Engineer: The target is an anti-sigma factor antagonist from Chloroflexota: MELQTKQLNPQAVLIRINGRFDAAVVEQVKRVWIEDETIHFVVADLSETTFIDSIGLATLVSGLKSTRQRGGELILLKPTEPVKVILELTRMNMVFKMAATLDEVEALTKAS

The starting binder is a nanobody: EVQLVESGGGLVQAGGSLRLSCVASGITISNSIMAWYRQPPGNERDWVATILGDFAIYADSVKGRFTVSRDNAKNTLYLQMNSLEPEDTATYYCWDLMNNIWGQGTLVTVSS

Predicted complex (target, then binder):
């Protein structure tokens, strides 16, 4: 389990979750938007995420609610095939904005 | 062993209401991502709703009329169906994503 963060701009942070997105990383992920109210955009980079469970999904929903309340968005970047299947089967893919490239992410995080 | 058992189906006139139950055993539903699906006669299973914690999403065709909820003390998932229409006629199934377990289904028939 590894989590990396990168400030994209003053209001946007990218979070990369390597491996399993489950209870082991949830508190670190939540801290990004809970402890800093200036963060309006969160990019969840799932390009190295091998699995996500209901706790991981609930965390992403919590972040989506927080960012939208601040006029921003939570964006999923490059979900792996196992993660895409989970999103599609639960129809949670209808809830999140998705991006395939960093260029898409930059466009989405500048729009507000 | 994980088992899901639906109940509460029956015959109801258009405009009426029904509440379906899905009792789970072998799992604790409070930590699960759960869904309701329905299969109209002669058709494929259609997604109805997904619940994750307190977060729920609904198919457009049932939004505003159906509500999913759970009672963690009874380990039971509910589907409250109001303003029923004949096209809601189907066998309703609950589904546990993480274990990929379906219930046996409960038939709902809506007559005009």
């Amino acid at each position: 389990m590894e989590l990396q963060t990168k400030q994209l701009n003053p209001q946007a942070v990218l979070i990369r979750i390597n491996g399993r997105f489950d209870a082991a990383v949830v508190e670190q992920v939540k801290r990004v938007w809970i402890e800093d109210e200036t963060i309006h955009f969160v990019v969840a980079d799932l390009s190295e995420t091998t699995f996500i469970d209901s706790i991981g999904l609930a965390t992403l929903v919590s972040g989506l609610k927080s960012t939208r309340q601040r006029g921003g968005e939570l964006i999923l970047l490059k979900p792996t095939e196992p993660v895409k299947v989970i999103l599609e089967l639960t129809r949670m893919n209808m809830v999140f904005k998705m991006a395939a490239t960093l260029d898409e992410v930059e466009a989405l995080t500048k729009a507000s | 062993e994980v088992q899901l058992v639906e109940s509460g189906g029956g015959l109801v006139q258009a405009g009426g209401s029904l509440r379906l139950s899905c009792v789970a055993s072998g799992i604790t539903i409070s930590n699960s991502i759960m869904a309701w699906y329905r299969q109209p006669p002669g058709n494929e299973r259609d997604w109805v709703a997904t619940i994750l914690g307190d977060f729920a999403i609904y198919a457009d065709s049932v939004k505003g009329r159906f509500t999913v909820s759970r009672d963690n003390a009874k380990n039971t998932l509910y589907l409250q169906m109001n303003s029923l229409e004949p096209e809601d006629t189907a066998t309703y199934y609950c589904w546990d994503l993480m274990n990929n377990i379906w219930g046996q289904g409960t038939l709902v028939t809506v007559s005009s």

Where do they meet?

Analyst: The site is largely helical. It includes target Ser54, Leu57, Ala58, Val61 and Lys65, plus a mostly hydrophobic stretch from Ile86 to Val95. The binder meets it with all three CDR loops and framework residues Tyr37 and Trp47. Numbering is sequential along each chain, with no antibody scheme. All structures, and all verdicts on binding, are computed rather than measured. Each candidate is built on and compared with the best design so far, the template.

Engineer: Binder Ile33 in CDR1 rests against target Ser54 and Thr90, while Gly53 in CDR2 has no steady contact. Briefly: Ile33→Val + Gly53→Glu and binding?

Analyst: Predicted to improve it, so this becomes the template. Val33 keeps both contacts and adds a backbone hydrogen bond to target Ser54, and Glu53 grazes target Ala58. Binder Asn31 loses its hydrogen bond to that serine, and binder Leu52 and Met98 lose some packing. The smaller valine may fit more easily, but neither replacement can be credited alone.

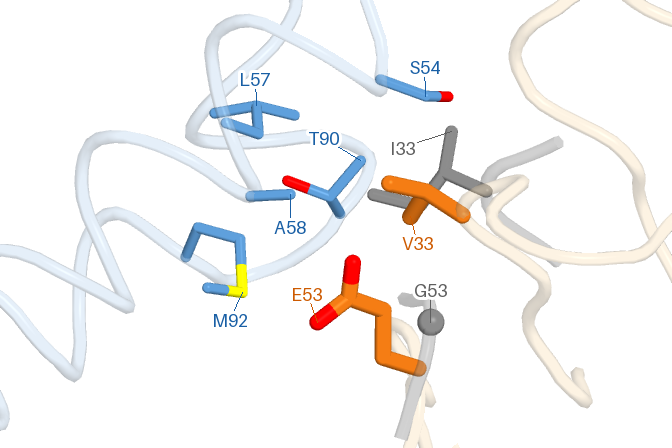
Ile33→Val + Gly53→Glu near target Ser54, Ala58 and Thr90, with old side chains gray, new ones orange and target residues blue. The close-ups each come from a single predicted structure, whose polar contacts are dashed; the text goes by what most predictions agree on, which may be fewer bonds.

Engineer: Val33 now sits against target Ser54 and Thr90. Does Val33→Gln cost us anything in binding?

Analyst: Yes, much of the predicted binding is lost. No reliable bound arrangement emerges. Glutamine is probably too long or too polar for this spot.

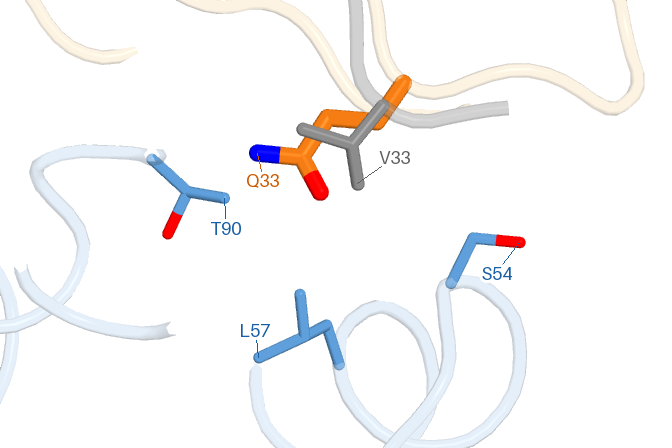
Val33→Gln beside target Ser54, Leu57 and Thr90.

Engineer: Binder Phe55 in CDR2 covers target Val61, Met92 and Val95, while Asn100 in CDR3 has no stable partner. Will the target be bound less tightly after Phe55→Tyr + Asn100→Met?

Analyst: Yes, less tightly, as modelled. Tyr55 meets target Val61 and Lys65 but leaves Met92 and Val95, and Met100 only brushes target Leu89. The hydroxyl may draw the ring off the hydrophobic patch, though the two replacements are not separated.

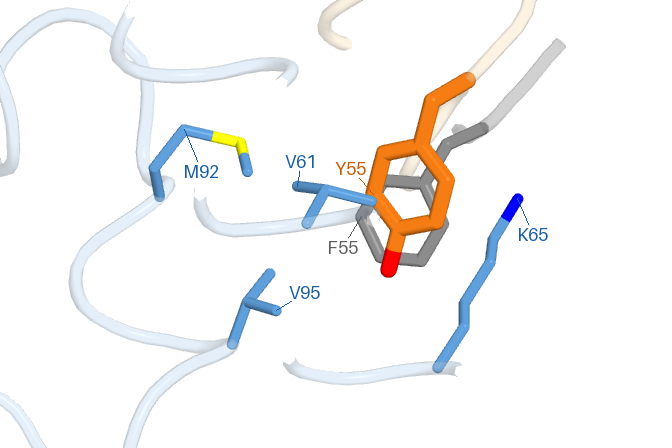
Phe55→Tyr among target Val61, Lys65, Met92 and Val95.

Engineer: Binder Ser32 in CDR1 skims target Ser54, and Leu52 in CDR2 nestles against target Leu57, Ala58 and Val61. Is it correct to say that Ser32→Tyr + Leu52→Gly outperforms the template?

Analyst: No, it is predicted to underperform badly, with no dependable placement on the target. Glycine may leave a hydrophobic cavity, tyrosine may crowd the interface, or both.

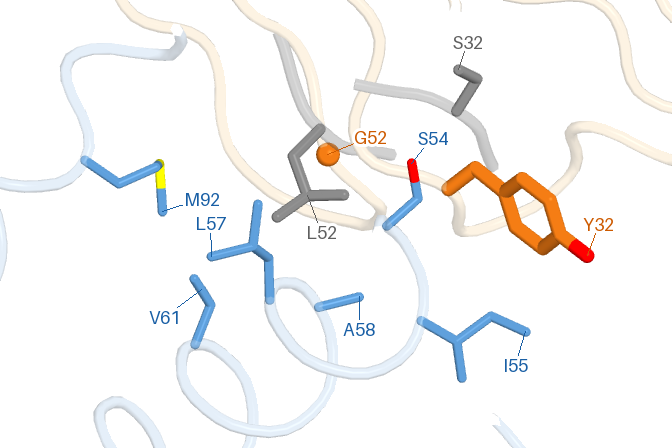
Ser32→Tyr + Leu52→Gly near target Ser54, Leu57, Ala58 and Val61.

Engineer: Back to binder Phe55, on target Val61, Met92 and Val95. Can Phe55→Met be regarded as beneficial for engagement?

Analyst: No, it is computed to be inconsequential, and phenylalanine stays. Met55 reaches the same three residues, although binder Trp95 comes off target Leu89. A flexible hydrophobic chain can apparently stand in for the ring.

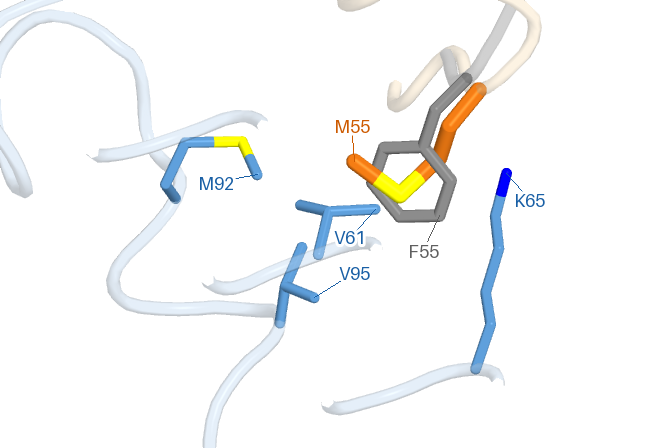
Phe55→Met with target Val61, Lys65, Met92 and Val95.

Engineer: Binder Glu53 only grazes target Ala58. Briefly: Glu53→Asp and binding?

Analyst: No appreciable predicted effect, so Glu53 remains. Aspartate keeps the charge and the faint contact, which suggests that side-chain length matters little here.

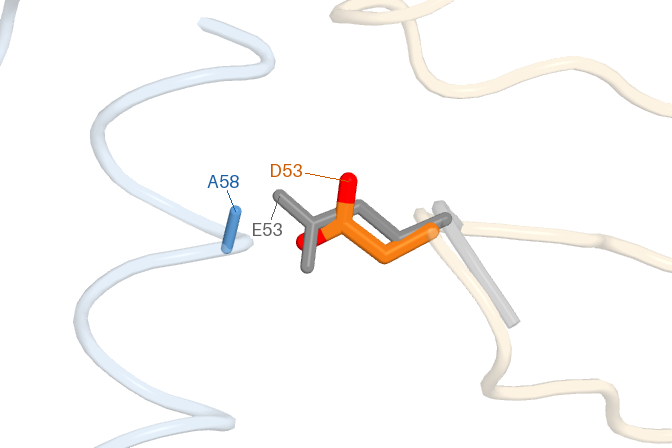
Glu53→Asp next to target Ala58.

Engineer: Binder Val33 contacts target Ser54 and Thr90, and binder Phe55 contacts target Val61, Met92 and Val95. Does Val33→Ala + Phe55→Lys cost us anything?

Analyst: Yes, a large loss of binding is expected, and no trustworthy complex emerges. Alanine may underfill its space while lysine brings charge onto a greasy patch near target Lys65. Either could be responsible.

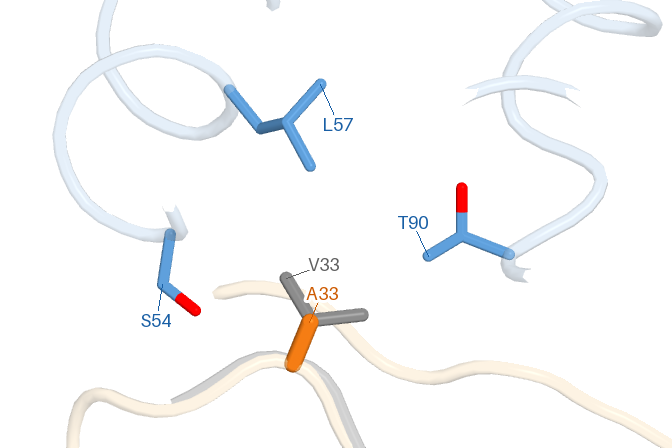
Val33→Ala, laid onto the template's pose, near target Ser54, Leu57 and Thr90.

Engineer: Binder Met98 in CDR3 hardly reaches target Ser54. Will the target be bound less tightly after Met98→Phe?

Analyst: No, more tightly by prediction, and this is the new template. Phe98 lies against target Asp53, Ser54, Leu57 and Ile86, so the broad ring probably covers surface that methionine leaves open. Binder Asn31 regains its hydrogen bond, and binder Glu53 and Leu97 gain packing. In exchange, binder Val33 and Tyr37 lose hydrogen bonds, and binder Trp95 leaves target Thr90.

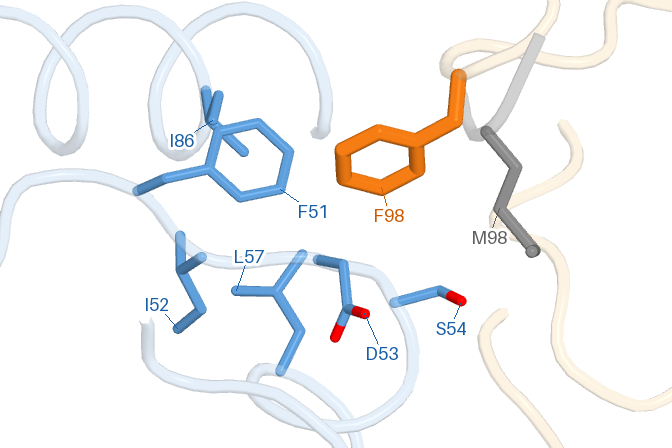
Met98→Phe amid target Asp53, Ser54, Leu57 and Ile86.

Engineer: Next door in CDR3, Leu97 leans on target Leu89 and Thr90. Is it correct to say that Leu97→Ile outperforms the template?

Analyst: Yes, it does in computed binding, and it is carried forward. Ile97 touches the same pair, while binder Asn31 loses its hydrogen bond and binder Glu53 its packing. The contacts do not explain the gain, though branching nearer the backbone may steady the loop.

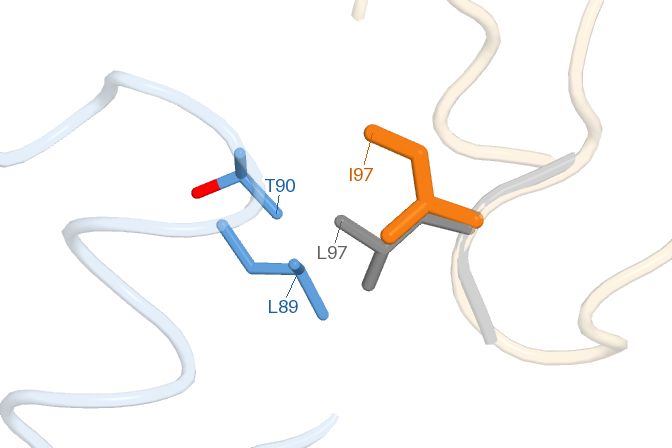
Leu97→Ile against target Leu89 and Thr90.

Engineer: Binder Val33 still sits against target Ser54 and Thr90. Can Val33→Tyr be regarded as beneficial?

Analyst: No, it is predicted to be severely detrimental, leaving no credible pose. Together with the glutamine result, this suggests a space too confined for long or bulky side chains.

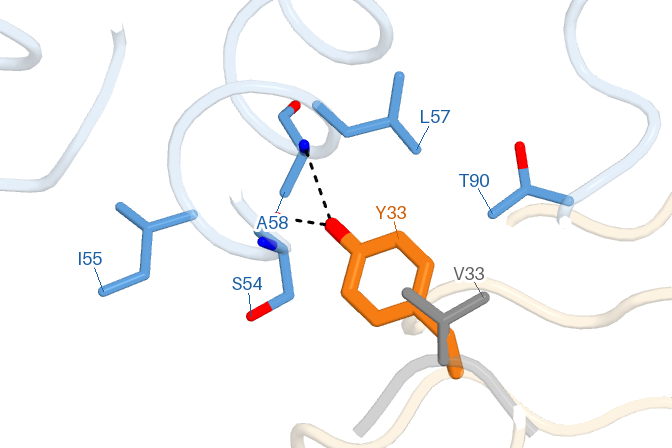
Val33→Tyr near target Ser54, Leu57, Ala58 and Thr90.

Engineer: Binder Glu53 is again just brushing target Ala58. Briefly: Glu53→Gln and binding?

Analyst: Essentially no effect in the predictions, and the template stands. Gln53 touches just as lightly, so the charge seems dispensable. Binder Asn31 and Leu52 gain contacts with target Ser54, and binder Phe98 with target Phe51, while binder Asp54 loses a salt bridge to target Lys65.

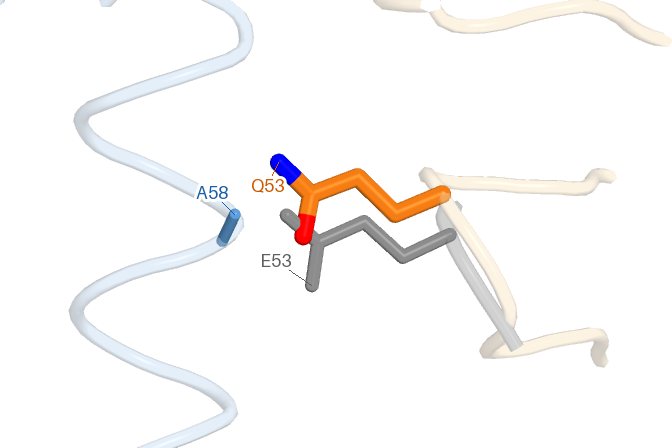
Glu53→Gln beside target Ala58.

Engineer: Binder Ile97 rests on target Leu89 and Thr90. Does Ile97→Asp cost us anything in binding?

Analyst: Yes, modelled binding falls sharply, and the binder cannot be placed reliably. Pressing a carboxylate against leucine would likely strip away its water with no compensating partner.

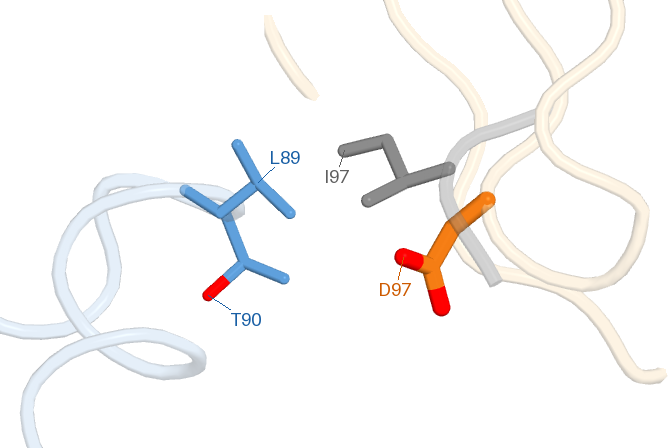
Ile97→Asp, laid onto the template's pose, by target Leu89 and Thr90.

Engineer: Binder Leu52 now tucks against target Leu57, Ala58 and Met92. Will the target be bound less tightly after Leu52→Asn?

Analyst: Yes, far less tightly by prediction, with no convincing complex. Asparagine is near leucine in size but polar, so this patch appears to need hydrophobic character as well as volume.

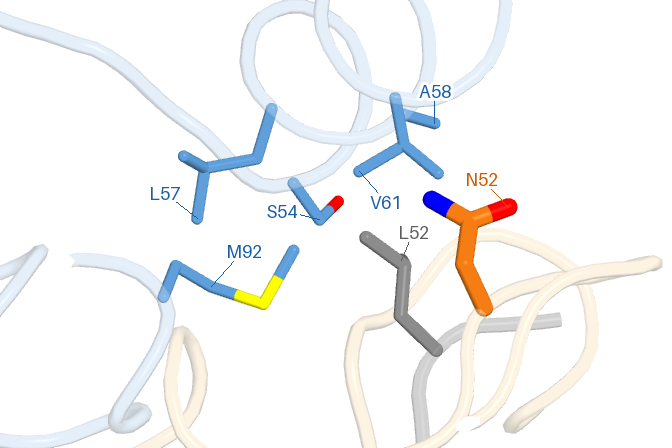
Leu52→Asn among target Leu57, Ala58, Val61 and Met92.

Engineer: Take binder Ile97 again, on target Leu89 and Thr90. Is it correct to say that Ile97→Val outperforms the template?

Analyst: No, predicted performance is on par, and isoleucine stays. Val97 holds both contacts, and binder Phe98 adds target Phe51 and Thr90. Valine shares isoleucine's branching and nonpolar character, which may be what counts.

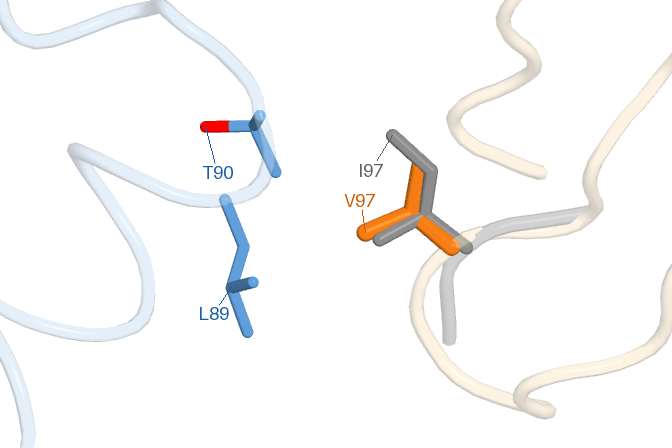
Ile97→Val with target Leu89 and Thr90.

Engineer: Binder Asp54 in CDR2 forms a salt bridge with target Lys65. Can Asp54→Gly be regarded as beneficial?

Analyst: No, it is computed to be detrimental. Gly54 has no lasting target contact. Losing the charge pair is a plausible cause, but the Gln53 candidate loses it without harm, so added loop flexibility may also contribute.

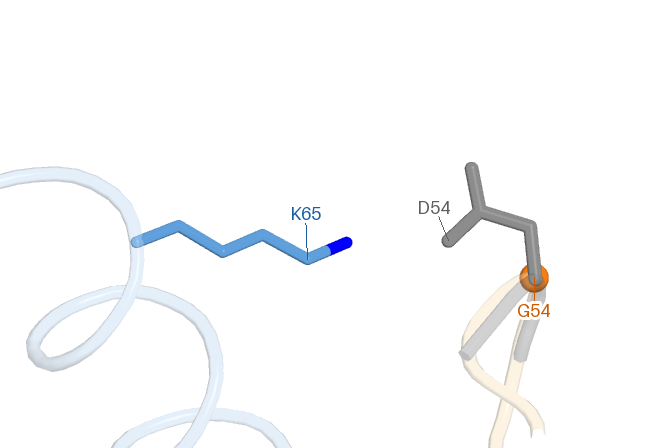
Asp54→Gly opposite target Lys65.

Engineer: Binder Asn99 in CDR3 makes no steady contact. Briefly: Asn99→Arg and binding?

Analyst: No real effect is predicted, and it is not adopted. Arg99 finds no partner either, although binder Phe98 picks up target Phe51. The position probably lies outside the working interface.

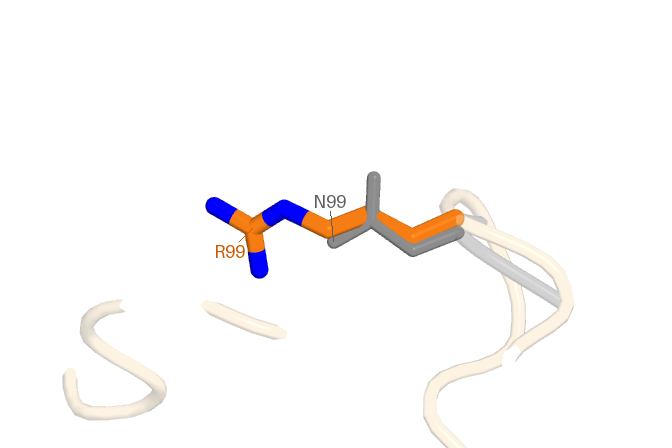
Asn99→Arg, with no target residue close enough to be drawn.

Engineer: Binder Phe98 spans target Asp53, Ser54, Leu57 and Ile86. Does Phe98→Val cost us anything?

Analyst: Yes, a great deal of predicted binding. Val98 merely skims target Ser54, apparently too short to cover the ring's footprint. Binder Val33 regains its backbone hydrogen bond and binder Glu53 its packing, but these do not make up the loss.

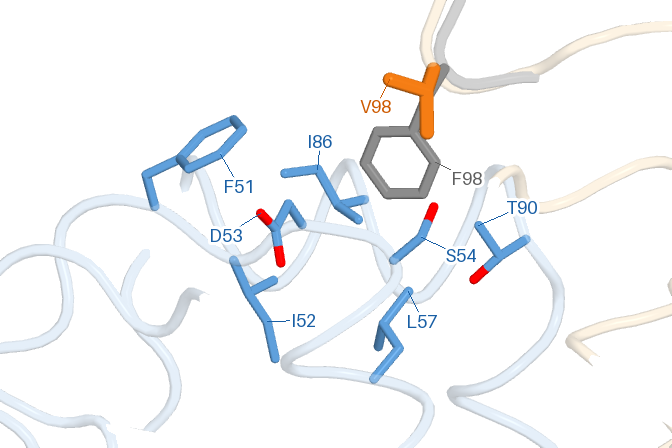
Phe98→Val near target Asp53, Ser54, Leu57 and Ile86.

Engineer: Which design comes out best overall?

Analyst: The one carrying Ile33→Val + Gly53→Glu + Leu97→Ile + Met98→Phe. It is predicted to bind far better than the start, and its interface is modelled with confidence. Its sequence is: EVQLVESGGGLVQAGGSLRLSCVASGITISNSVMAWYRQPPGNERDWVATILEDFAIYADSVKGRFTVSRDNAKNTLYLQMNSLEPEDTATYYCWDIFNNIWGQGTLVTVSS

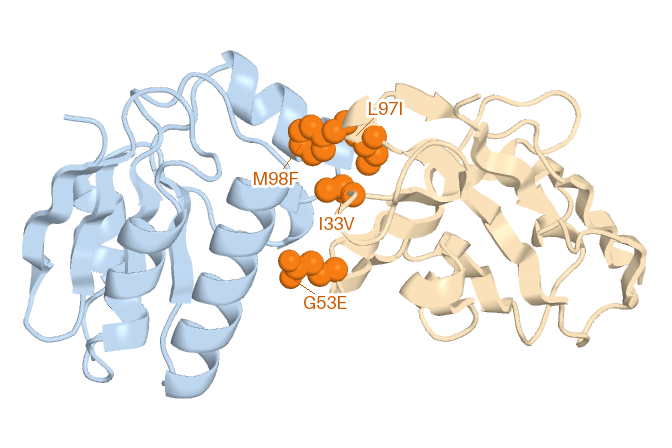
The whole final complex, with the target pale blue, the binder pale orange and side chains that differ from the start as orange spheres.

Engineer: So what does this target want from a binder?

Analyst: The predictions favor hydrophobic side chains matched in size to each spot. In CDR3, that means phenylalanine at 98 across target Asp53, Ser54, Leu57 and Ile86, and isoleucine or valine at 97 on target Leu89 and Thr90. In CDR1, compact Val33 fits against target Ser54 and Thr90. In CDR2, they favor leucine at 52 on target Leu57, Ala58 and Met92, phenylalanine or methionine at 55 on target Val61, Met92 and Val95, and aspartate at 54 facing target Lys65.

Binder Trp47, Ile57 and Trp95 add packing, and binder Thr50 hydrogen-bonds to the backbone of target Thr90, though no candidate varies them. Binder positions 53 and 99 tolerate the polar alternatives tried.

The predictions argue against glutamine or tyrosine at binder position 33, polar or charged residues at 52 and 97, a short side chain at 98, and glycine at 54. Tyrosine or lysine at 55 also looks unfavorable, but that evidence comes only from paired replacements.